A phenylalanine set on a strand, among leucines and a tyrosine, was the most distinctive residue of this site. It belonged to the target, a six-bladed beta-propeller from Bacteroides, whose sequence here may represent just one domain. The binder was a minibinder of 83 residues.

Target sequence: MKYFYAFLGLLLLFMSCSSSETKLKDIIKINMPLLQDDNIVKLSTIIDSIYYLPLETDDRYLIGNIDKLIVTDGFFYVIDKDISPSIFCFNKKGEFIRKIGNRGASNKEYISITDVNVYHENVYIWDGSSKKLLIYKSNGDFVSSISSDYAAEAIAILDDSQIAFYGDYKHHYKFKNRGKYPNLLTINLN

Starting binder: GRGRRRWILAIIKLNPKVSRPELARILSKNIKYLEKKLDDDDDDDDDDEELKMQIAFLKKMLKQIRSPNPNSEVAVDFMDLDD

Predicted complex (target, then binder):
């Protein structure tokens, strides 16, 4: 961790005499002047505290882009949909733990990552290309694969047995098949 | 390549005295104001790029606040400067 903090300070802020608190203060100071406009509610009314966590880098898990970030009590899940098509799991110290699933053609594999969600130690991967929902445990173990011939951009986990399939409300209009497909489909895993 | 891009998470503890719906309302208002400020300033300089970065940061924060995530903390990703 020492190289990350020192490297981060050198790249973002001058750090020769500074602690992590000084770097954080300088970052907030740089961003805060525009947010102290009289027409804006200050970030200090929204944020109690902030700290910065570099993610571990390694040739084995190069993150091309973070398309979705899921926070749980135990982990950060980083979803790269297009560049690597991967789901990376990091601990709360920013250390890489594992990848969830793999790209491929088998029943346990995804061709594309359309959406991902996490609920009660299970990772749900919607593969819209293969029309299947993959379920993995957070520890990386495969649980099941469920076929769903529904055109959806997003999933929501309602409870242990109910999963909703729907369009991304921001990008729903990119699919011009609204009349053919309902906006919401709920399935029961029991 | 491999050192060109470094991901950093900003881990944010939200003000516990403000409800999640109110936090979302405040963020949405600030985003709309900054977007209007960006549109009114046709100058494509460093000030515009800073505004774009601030808007992107707030939008990522808003997305986390609207998530059904039960955590009191939210996380926003950003790239480290590699130049």
């Amino acid at each position: 961790m020492k190289y990350f903090y020192a490297f981060l300070g050198l790249l973002l802020l001058f750090m020769s005499c500074s602690s992590s608190e000084t770097k954080l203060k300088d970052i907030i100071k740089i961003n805060m002047p525009l947010l102290q406009d009289d027409n804006i509610v200050k970030l200090s009314t929204i944020i109690d505290s902030i700290y910065y966590l570099p993610l571990e880098t390694d040739d084995r898990y190069l993150i091309g882009n973070i398309d979705k970030l899921i926070v749980t009590d135990g982990f950060f899940y980083v979803i790269d949909k297009d560049i690597s098509p991967s789901i990376f799991c990091f601990n709360k110290k920013g250390e890489f733990i594992r990848k969830i699933g793999n790209r491929g053609a088998s029943n346990k594999e995804y061709i594309s990552i359309t959406d991902v969600n996490v609920y009660h130690e299970n990772v749900y991967i919607w593969d819209g290309s293969s029309k299947k929902l993959l379920i993995y445990k957070s520890n990386g173990d495969f649980v099941s694969s469920i076929s769903s011939d529904y055109a959806a951009e997003a999933i929501a986990i309602l409870d242990d047995s109910q999963i909703a399939f729907y369009g991304d409300y921001k990008h729903h209009y990119k699919f011009k098949n609204r009349g053919k497909y309902p906006n919401l489909l709920t399935i029961n895993l029991n | 390549g491999r050192g060109r891009r470094r991901w950093i998470l900003a881990i944010i503890k939200l003000n516990p005295k403000v409800s999640r719906p109110e936090l979302a309302r405040i963020l949405s208002k600030n985003i709309k104001y900054l977007e209007k400020k960006l549109d009114d300033d046709d100058d494509d300089d460093d000030d515009d790029e800073e505004l774009k970065m601030q808007i992107a940061f707030l939008k990522k924060m808003l997305k986390q606040i609207r998530s059904p995530n039960p955590n009191s903390e939210v996380a926003v990703d950003f790239m480290d400067l590699d130049d």

All structures and outcomes were computed, so a model's judgement of the interface, rather than an experiment, settled each comparison.

The binder's first strand paired with the target's strand from Asp48 into Leu55, and its side chains reached that phenylalanine, the target's Phe76. The first helix lay against the target's Ile40, Val41 and Ile46, while a second helix and strand added further contacts. Each trial mutated the working design, meaning the best binder so far, and was compared with it.

Trial 1 was p.Arg6Lys+p.Ile12Ser+p.Ile26Leu. Arg6 had grazed the target's Thr57, Ile12 had packed against its Ile47 and Ile50, and Ile26 against its Val41 and Ile46. The variant was predicted to bind worse. Lys6 rested on Thr57, but Ser12 lost the target's Ile50 and Leu26 its Ile46. Thinner hydrophobic packing was a plausible cause, though no single mutation could be blamed.

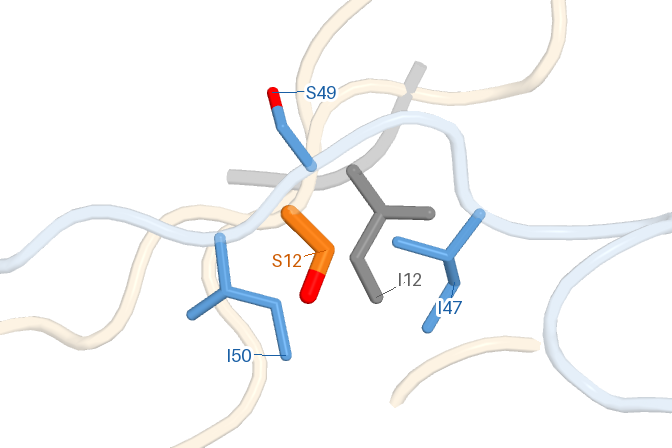
The p.Ile12Ser mutation, with the old side chain gray, the new one orange, and target Ile47, Ser49 and Ile50 blue. These views use one predicted model apiece and draw its polar contacts as dashes; some don't hold up in repeat predictions, and the text doesn't count them.

In trial 2, p.Leu9Thr replaced a first-strand leucine that touched the target's Leu55, Leu69 and Phe76. By the model, this design was less likely to bind. Thr9 kept the backbone hydrogen bond to the target's Leu53 but lost all three side-chain contacts, and the pose shifted. Threonine was probably too short and polar for this hydrophobic patch.

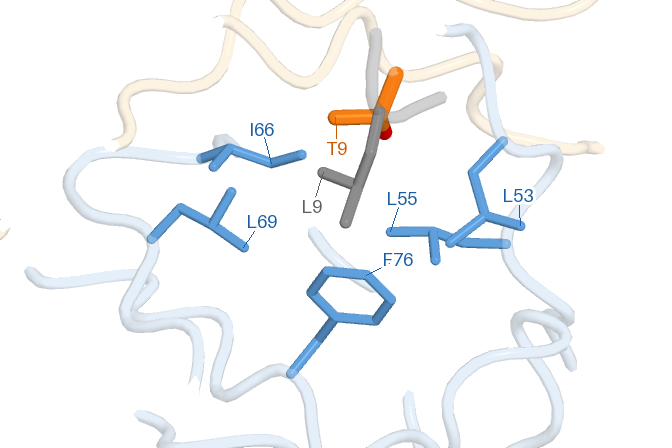
The p.Leu9Thr mutation with target Leu53, Leu55, Leu69 and Phe76.

Trial 3 combined p.Arg5Glu+p.Ile8Phe+p.Asn15Val. Arg5 had hydrogen-bonded to the target's Gly64 and Asn65, Ile8 had lain on its Tyr52 and Pro54, and Asn15, in a loop, had bonded to its Thr45 and Ile46. Predicted binding stayed about the same. Glu5 made no lasting contact, Phe8 kept only Pro54, and Val15 gave up Thr45 while reaching the target's Asp48. The binder shifted, and new contacts from its second helix may have offset the losses.

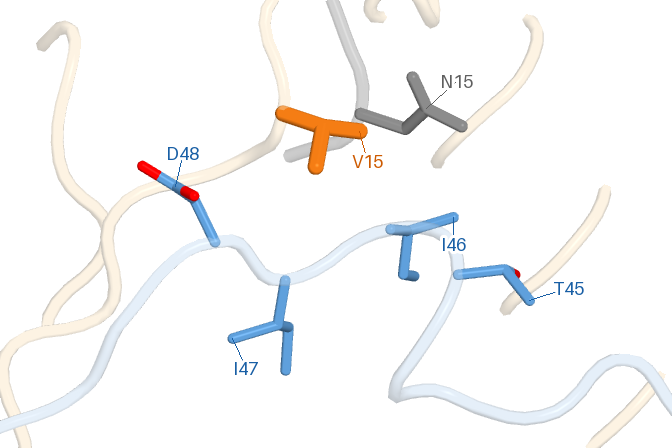
The p.Asn15Val mutation with target Thr45, Ile46, Ile47 and Asp48.

Trial 4 introduced p.Gln54Ala+p.Leu58Ser+p.Asp77Glu. On the second helix, Gln54 had rested on the target's Leu34 and Leu58 had brushed its Leu43; on the second strand, Asp77 had touched its Ile66. The model found binding about as likely as before. Ala54 and Ser58 had no stable partners, and Glu77 still met Ile66. Those two helix contacts apparently contributed little.

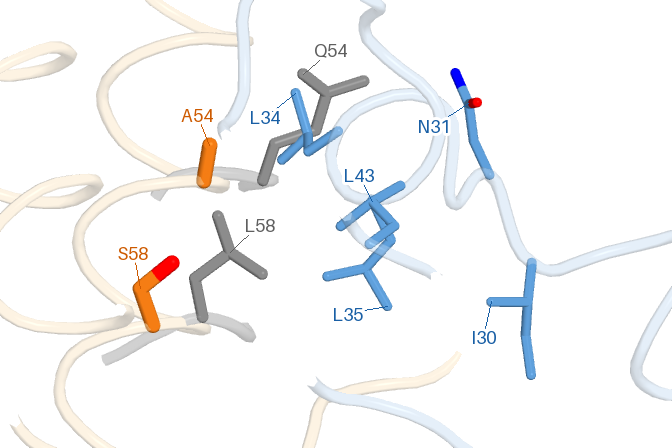
The p.Gln54Ala and p.Leu58Ser mutations with target Ile30, Leu34 and Leu43.

For trial 5, the mutations were p.Arg5Glu+p.Leu14Phe+p.Leu34Ile. Arg5 had bonded to the target's Gly64 and Asn65, Leu14 had skimmed its Ile46 and Asp48, and the binder's Leu34 had packed on its Ile40. The result was expected to be neither a stronger nor a weaker binder. In a shifted pose, Phe14 gained packing on the target's Ile46 and Ile47, while Glu5 and Ile34 lost the old contacts. Arg5's hydrogen bonds again seemed dispensable.

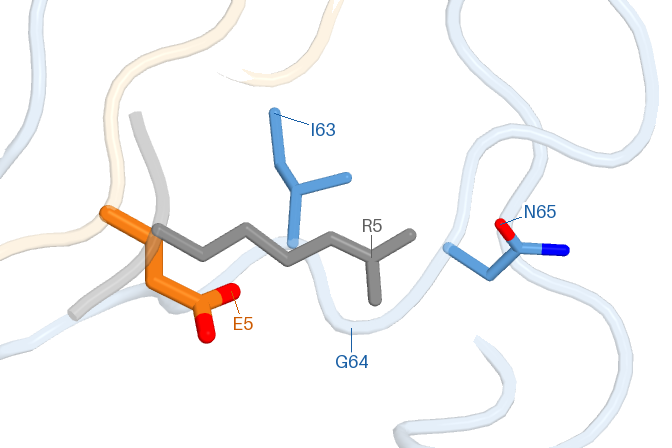
The p.Arg5Glu mutation with target Ile63, Gly64 and Asn65.

Trial 6 tested p.Leu14Gln+p.Gln64Ala+p.Glu73Gln. Leu14 had lightly touched the target's Ile46 and Asp48, and Glu73 its Tyr51 and Val71, while Gln64 had hydrogen-bonded to the backbone of its Leu69. Binding was predicted to be far worse. Gln14 remained marginal, and neither Ala64 nor Gln73 held a contact. Losing Gln64's bond, or making position 14 polar beside two target isoleucines, could have mattered, but the trial did not separate them.

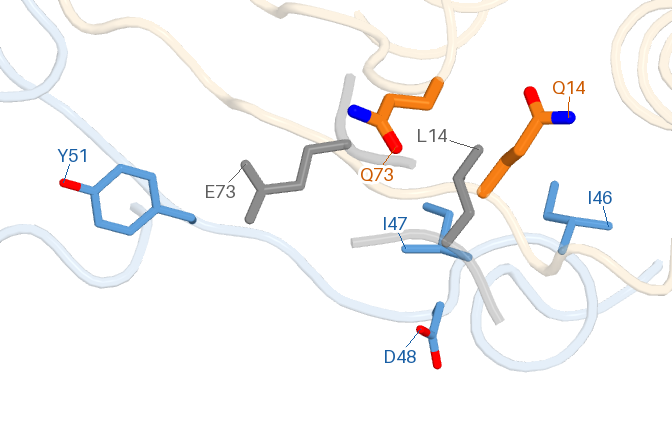
The p.Leu14Gln and p.Glu73Gln mutations with target Ile46, Ile47, Asp48 and Tyr51.

Trial 7, p.Leu9Ile, returned to the leucine lying against the target's Leu55, Leu69 and Phe76. Predicted binding was essentially unchanged. The pose moved, and Ile9 lost Phe76 but held both target leucines. Isoleucine branches like threonine yet is larger and wholly nonpolar, which probably preserved enough packing.

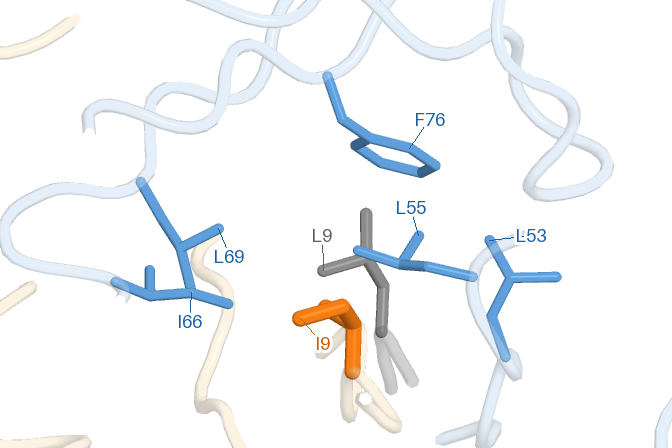
The p.Leu9Ile mutation with target Leu55, Leu69 and Phe76.

Trial 8 brought together p.Ile11Lys+p.Asn15Lys+p.Gln54Tyr. Ile11, on the first strand, had packed against the target's Tyr51 and Phe76, Asn15 had bonded to its Thr45 and Ile46, and Gln54 had touched its Leu34. A much weaker binder was expected. Lys11 kept its backbone bond but lost packing on both rings. As the pose shifted, Lys15 spread along the target from Thr45 to Asp48, and Tyr54 moved to its Tyr3 and Phe4. A charge in place of aromatic packing at position 11 was the likeliest, though unproven, cause.

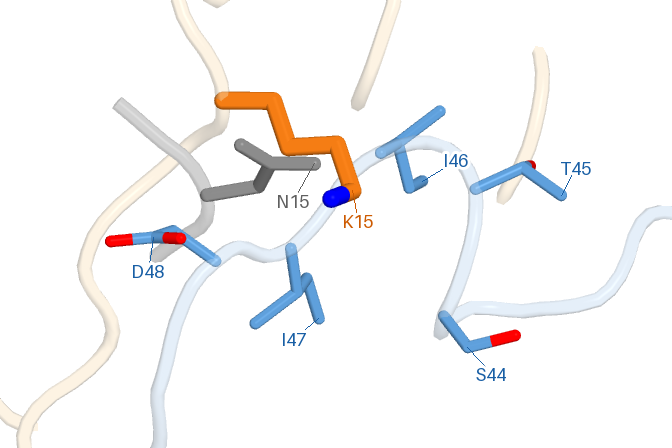
The p.Asn15Lys mutation with target Thr45, Ile46, Ile47 and Asp48.

Trial 9 was p.Leu9Arg+p.Leu23Ile+p.Gln54Arg. Leu9 had contacted the target's Leu55, Leu69 and Phe76, Leu23 its Ile46, and Gln54 its Leu34. This combination was far less likely to bind, by the model. Although the pose shifted, all three new residues kept those partners, and Arg54 even added a salt bridge to the target's Asp38. Their contacts therefore did not explain the outcome; burying Arg9's charge among hydrophobic side chains might have.

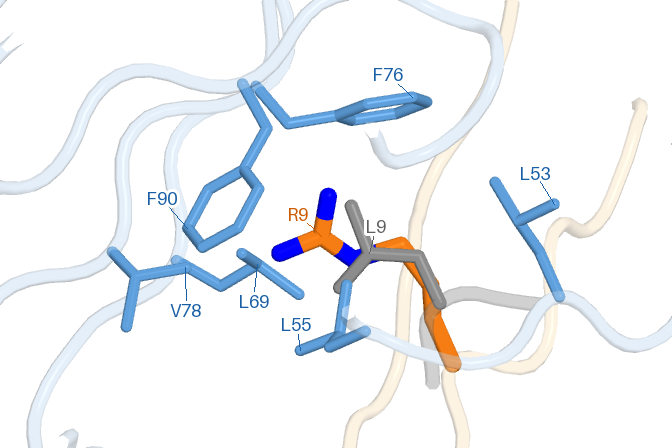
The p.Leu9Arg mutation with target Leu55, Leu69 and Phe76.

In trial 10 came p.Leu9Trp+p.Ile11Arg+p.Leu23Phe. Leu9 and Ile11 had shared the patch around the target's Phe76, and Leu23, on the first helix, had rested on its Ile46. The design was predicted to bind far worse. The model could not place it reliably, so no contacts could be read. Extra bulk, a buried charge or both may have disrupted the fit.

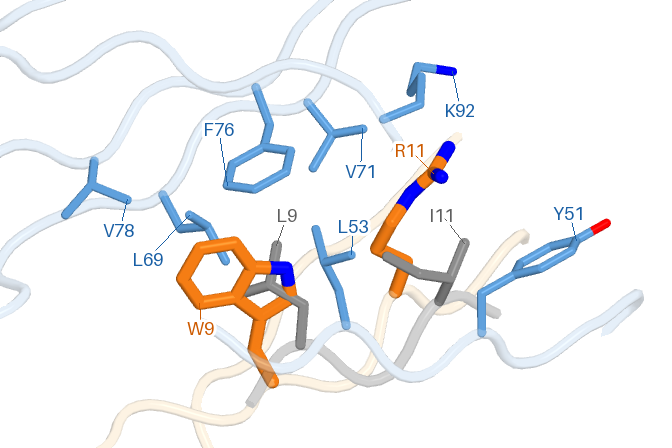
The p.Leu9Trp and p.Ile11Arg mutations with target Tyr51, Leu69 and Phe76.

Trial 11, p.Ile11Val, removed one carbon from the side chain that met the target's Tyr51 and Phe76. The variant was expected to be a stronger binder and became the working design. Val11 retained both rings and the backbone bond to Tyr51, while the binder's Glu73 gained a salt bridge to the target's Lys92. Valine is hydrophobic and suits strands, and its smaller size perhaps let the chains settle together more comfortably.

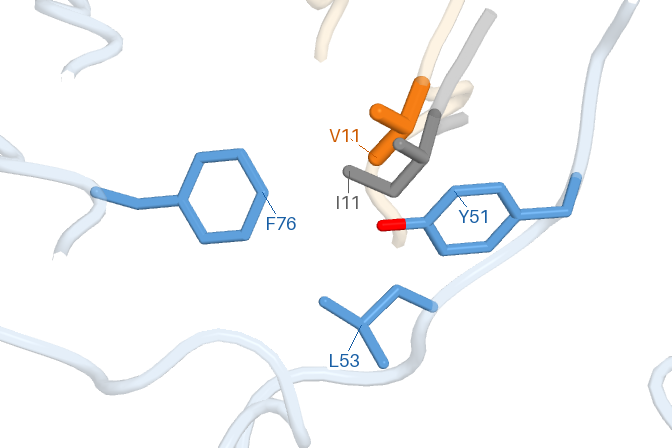
The p.Ile11Val mutation with target Tyr51, Leu53 and Phe76.

Trial 12 added p.Arg6Gln to this Val11 design, in which Arg6 lay against the target's Pro54 and Thr57. The likelihood of binding hardly moved, by the model. Gln6 exchanged that packing for a hydrogen bond to the backbone of the target's Leu55, suggesting that this loop position did not need a positive charge.

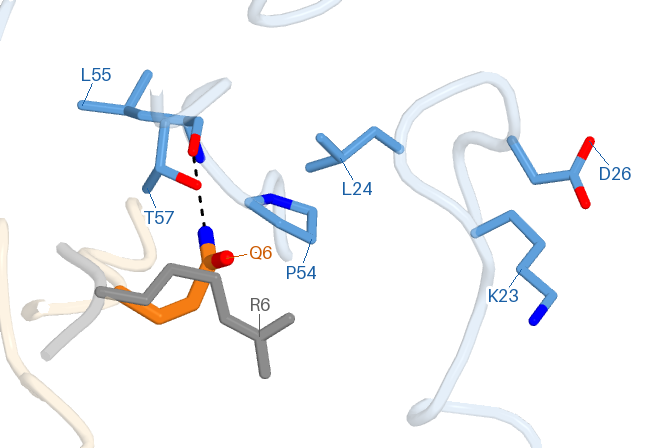
The p.Arg6Gln mutation with target Pro54, Leu55 and Thr57.

Trial 13 applied p.Ile8Trp+p.Leu27Thr+p.Lys29Gln. Ile8 had packed on the target's Tyr52 and Pro54, Leu27 had touched its Ile46, and Lys29 had had no regular partner. The model predicted better binding, and all three mutations joined Val11 in the working design. Trp8 kept both contacts and added the target's Met15 and Leu53, whereas Thr27 only grazed Ile46 and Gln29 stayed free. The broad indole ring was the most plausible contributor, although it was never tested alone.

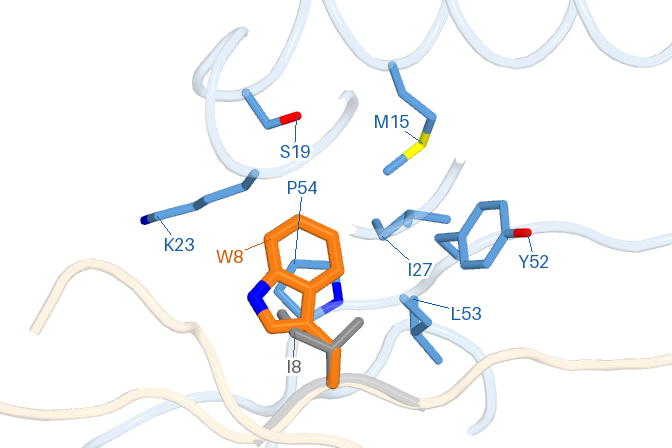
The p.Ile8Trp mutation with target Met15, Tyr52, Leu53 and Pro54.

Trial 14 made p.Leu9Ser, where leucine still contacted the target's Leu55, Leu69 and Phe76. This was expected to be a far weaker binder. Ser9 preserved the backbone bond and touched Leu55, but reached neither Leu69 nor Phe76. As with threonine, a small polar side chain probably left the patch underfilled, and strand pairing could not compensate.

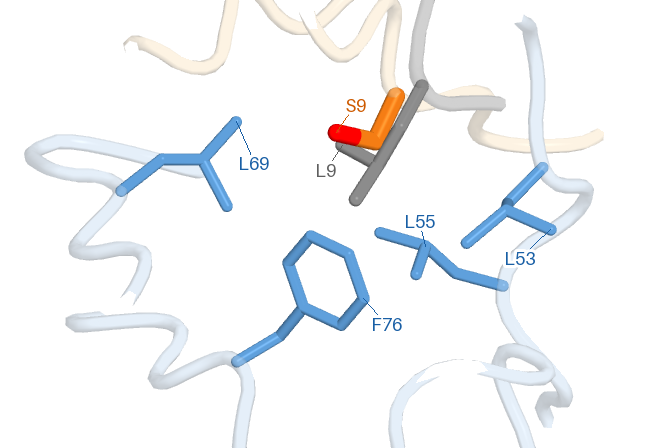
The p.Leu9Ser mutation with target Leu53, Leu55, Leu69 and Phe76.

In trial 15, p.Gln54Glu put a charge on the helix residue touching the target's Leu34. Binding was predicted to be much as before. Glu54 kept that contact and added the target's Met32 and Pro33. Since alanine had also been tolerated, packing here seemed to count for little.

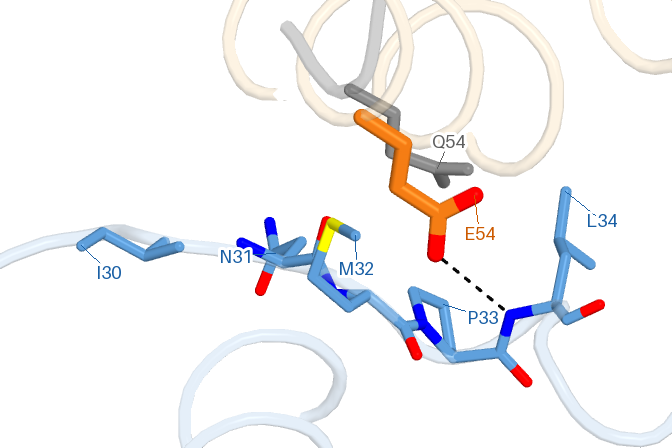
The p.Gln54Glu mutation with target Met32, Pro33 and Leu34.

Trial 16, p.Asn69Gln, lengthened a loop residue that now hydrogen-bonded to the target's Asn117. The model rated it about equally likely to bind. Gln69 lost the bond and merely brushed the target's Tyr119, while the binder's Asn71 gained a bond to the backbone of the target's Val71. One peripheral polar contact may have replaced another.

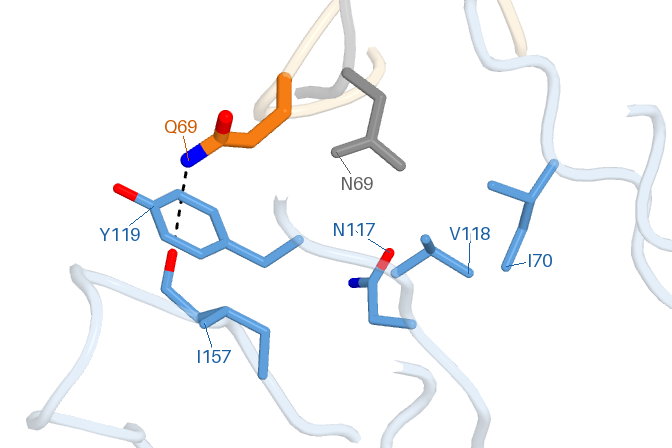
The p.Asn69Gln mutation with target Asn117 and Tyr119.

Trial 17 combined p.Trp8Ser+p.Lys13Arg+p.Gln64Glu. Trp8 had covered the target's Met15, Tyr52, Leu53 and Pro54, Lys13 had formed a salt bridge with its Asp48, and Gln64 had bonded to the backbone of its Leu69. Predicted binding was much worse. Arg13 kept the bridge, but the pose shifted, Ser8 made only glancing contacts, and Glu64 lost the hydrogen bond. Removing the large ring probably hurt, as may replacing an amide that can donate a hydrogen bond with a carboxylate that cannot.

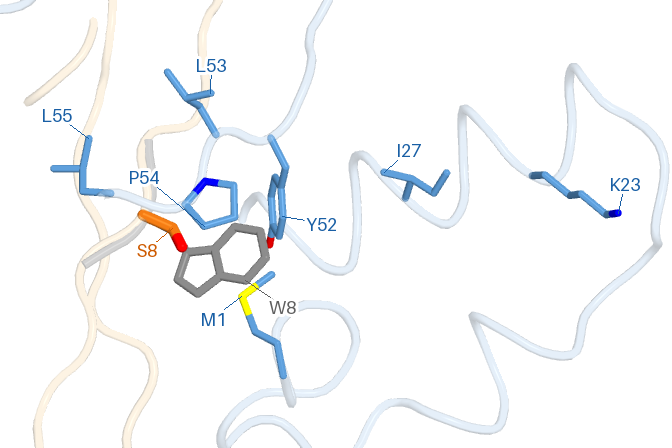
The p.Trp8Ser mutation with target Tyr52, Leu53, Pro54 and Leu55.

Trial 18, p.Ile26Val, trimmed a first-helix residue packed against the target's Val41 and Ile46. A binder of similar strength was expected. Val26 held both partners, which probably explained the tolerance. Elsewhere, packing was gained on the target's Leu43 and the salt bridge to its Asp48 was lost.

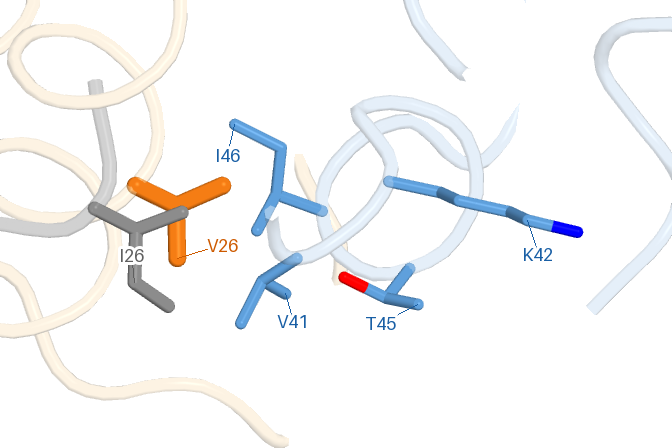
The p.Ile26Val mutation with target Val41 and Ile46.

The best design overall came from trial 13 and carried p.Ile8Trp+p.Ile11Val+p.Leu27Thr+p.Lys29Gln. It was predicted to bind better than the starting design, with a confidently modelled interface.

Final binder: GRGRRRWWLAVIKLNPKVSRPELARITSQNIKYLEKKLDDDDDDDDDDEELKMQIAFLKKMLKQIRSPNPNSEVAVDFMDLDD

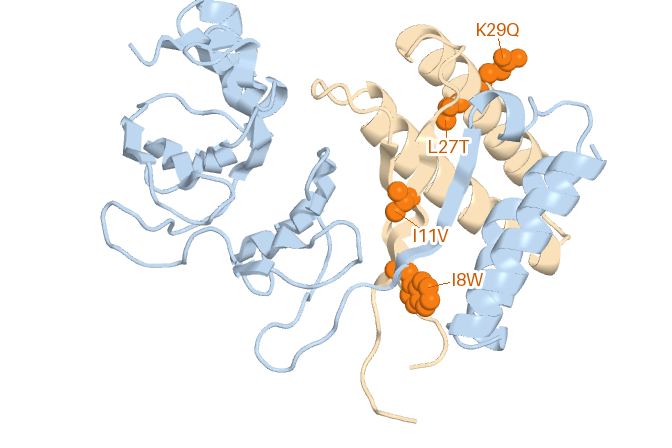
The final complex, with the target pale blue, the binder pale orange, and side chains that differ from the start as orange spheres.

The predictions favored a binder whose first strand paired with the target from Asp48 to Leu55 and carried well-fitted hydrophobic side chains. Position 9 called for leucine or isoleucine against the target's Leu55 and Leu69, and position 11 for a compact nonpolar residue, best valine, against its Tyr51 and Phe76. With less certainty, because those mutations came in groups, they favored tryptophan at position 8 over the target's Tyr52 and Pro54, isoleucine at 12, and glutamine at 64 to reach the backbone of the target's Leu69. Isoleucine or valine served at position 26, and positions 5, 6, 54 and 69 allowed some variety.

The clearest thing to avoid was a small polar residue at position 9. Designs with a positive charge at 9 or 11, tryptophan at 9, or serine at 8 or 12 were also predicted to bind worse, though always alongside other mutations. Extra contacts at the edges did not rescue predicted binding when the hydrophobic center was poorly matched.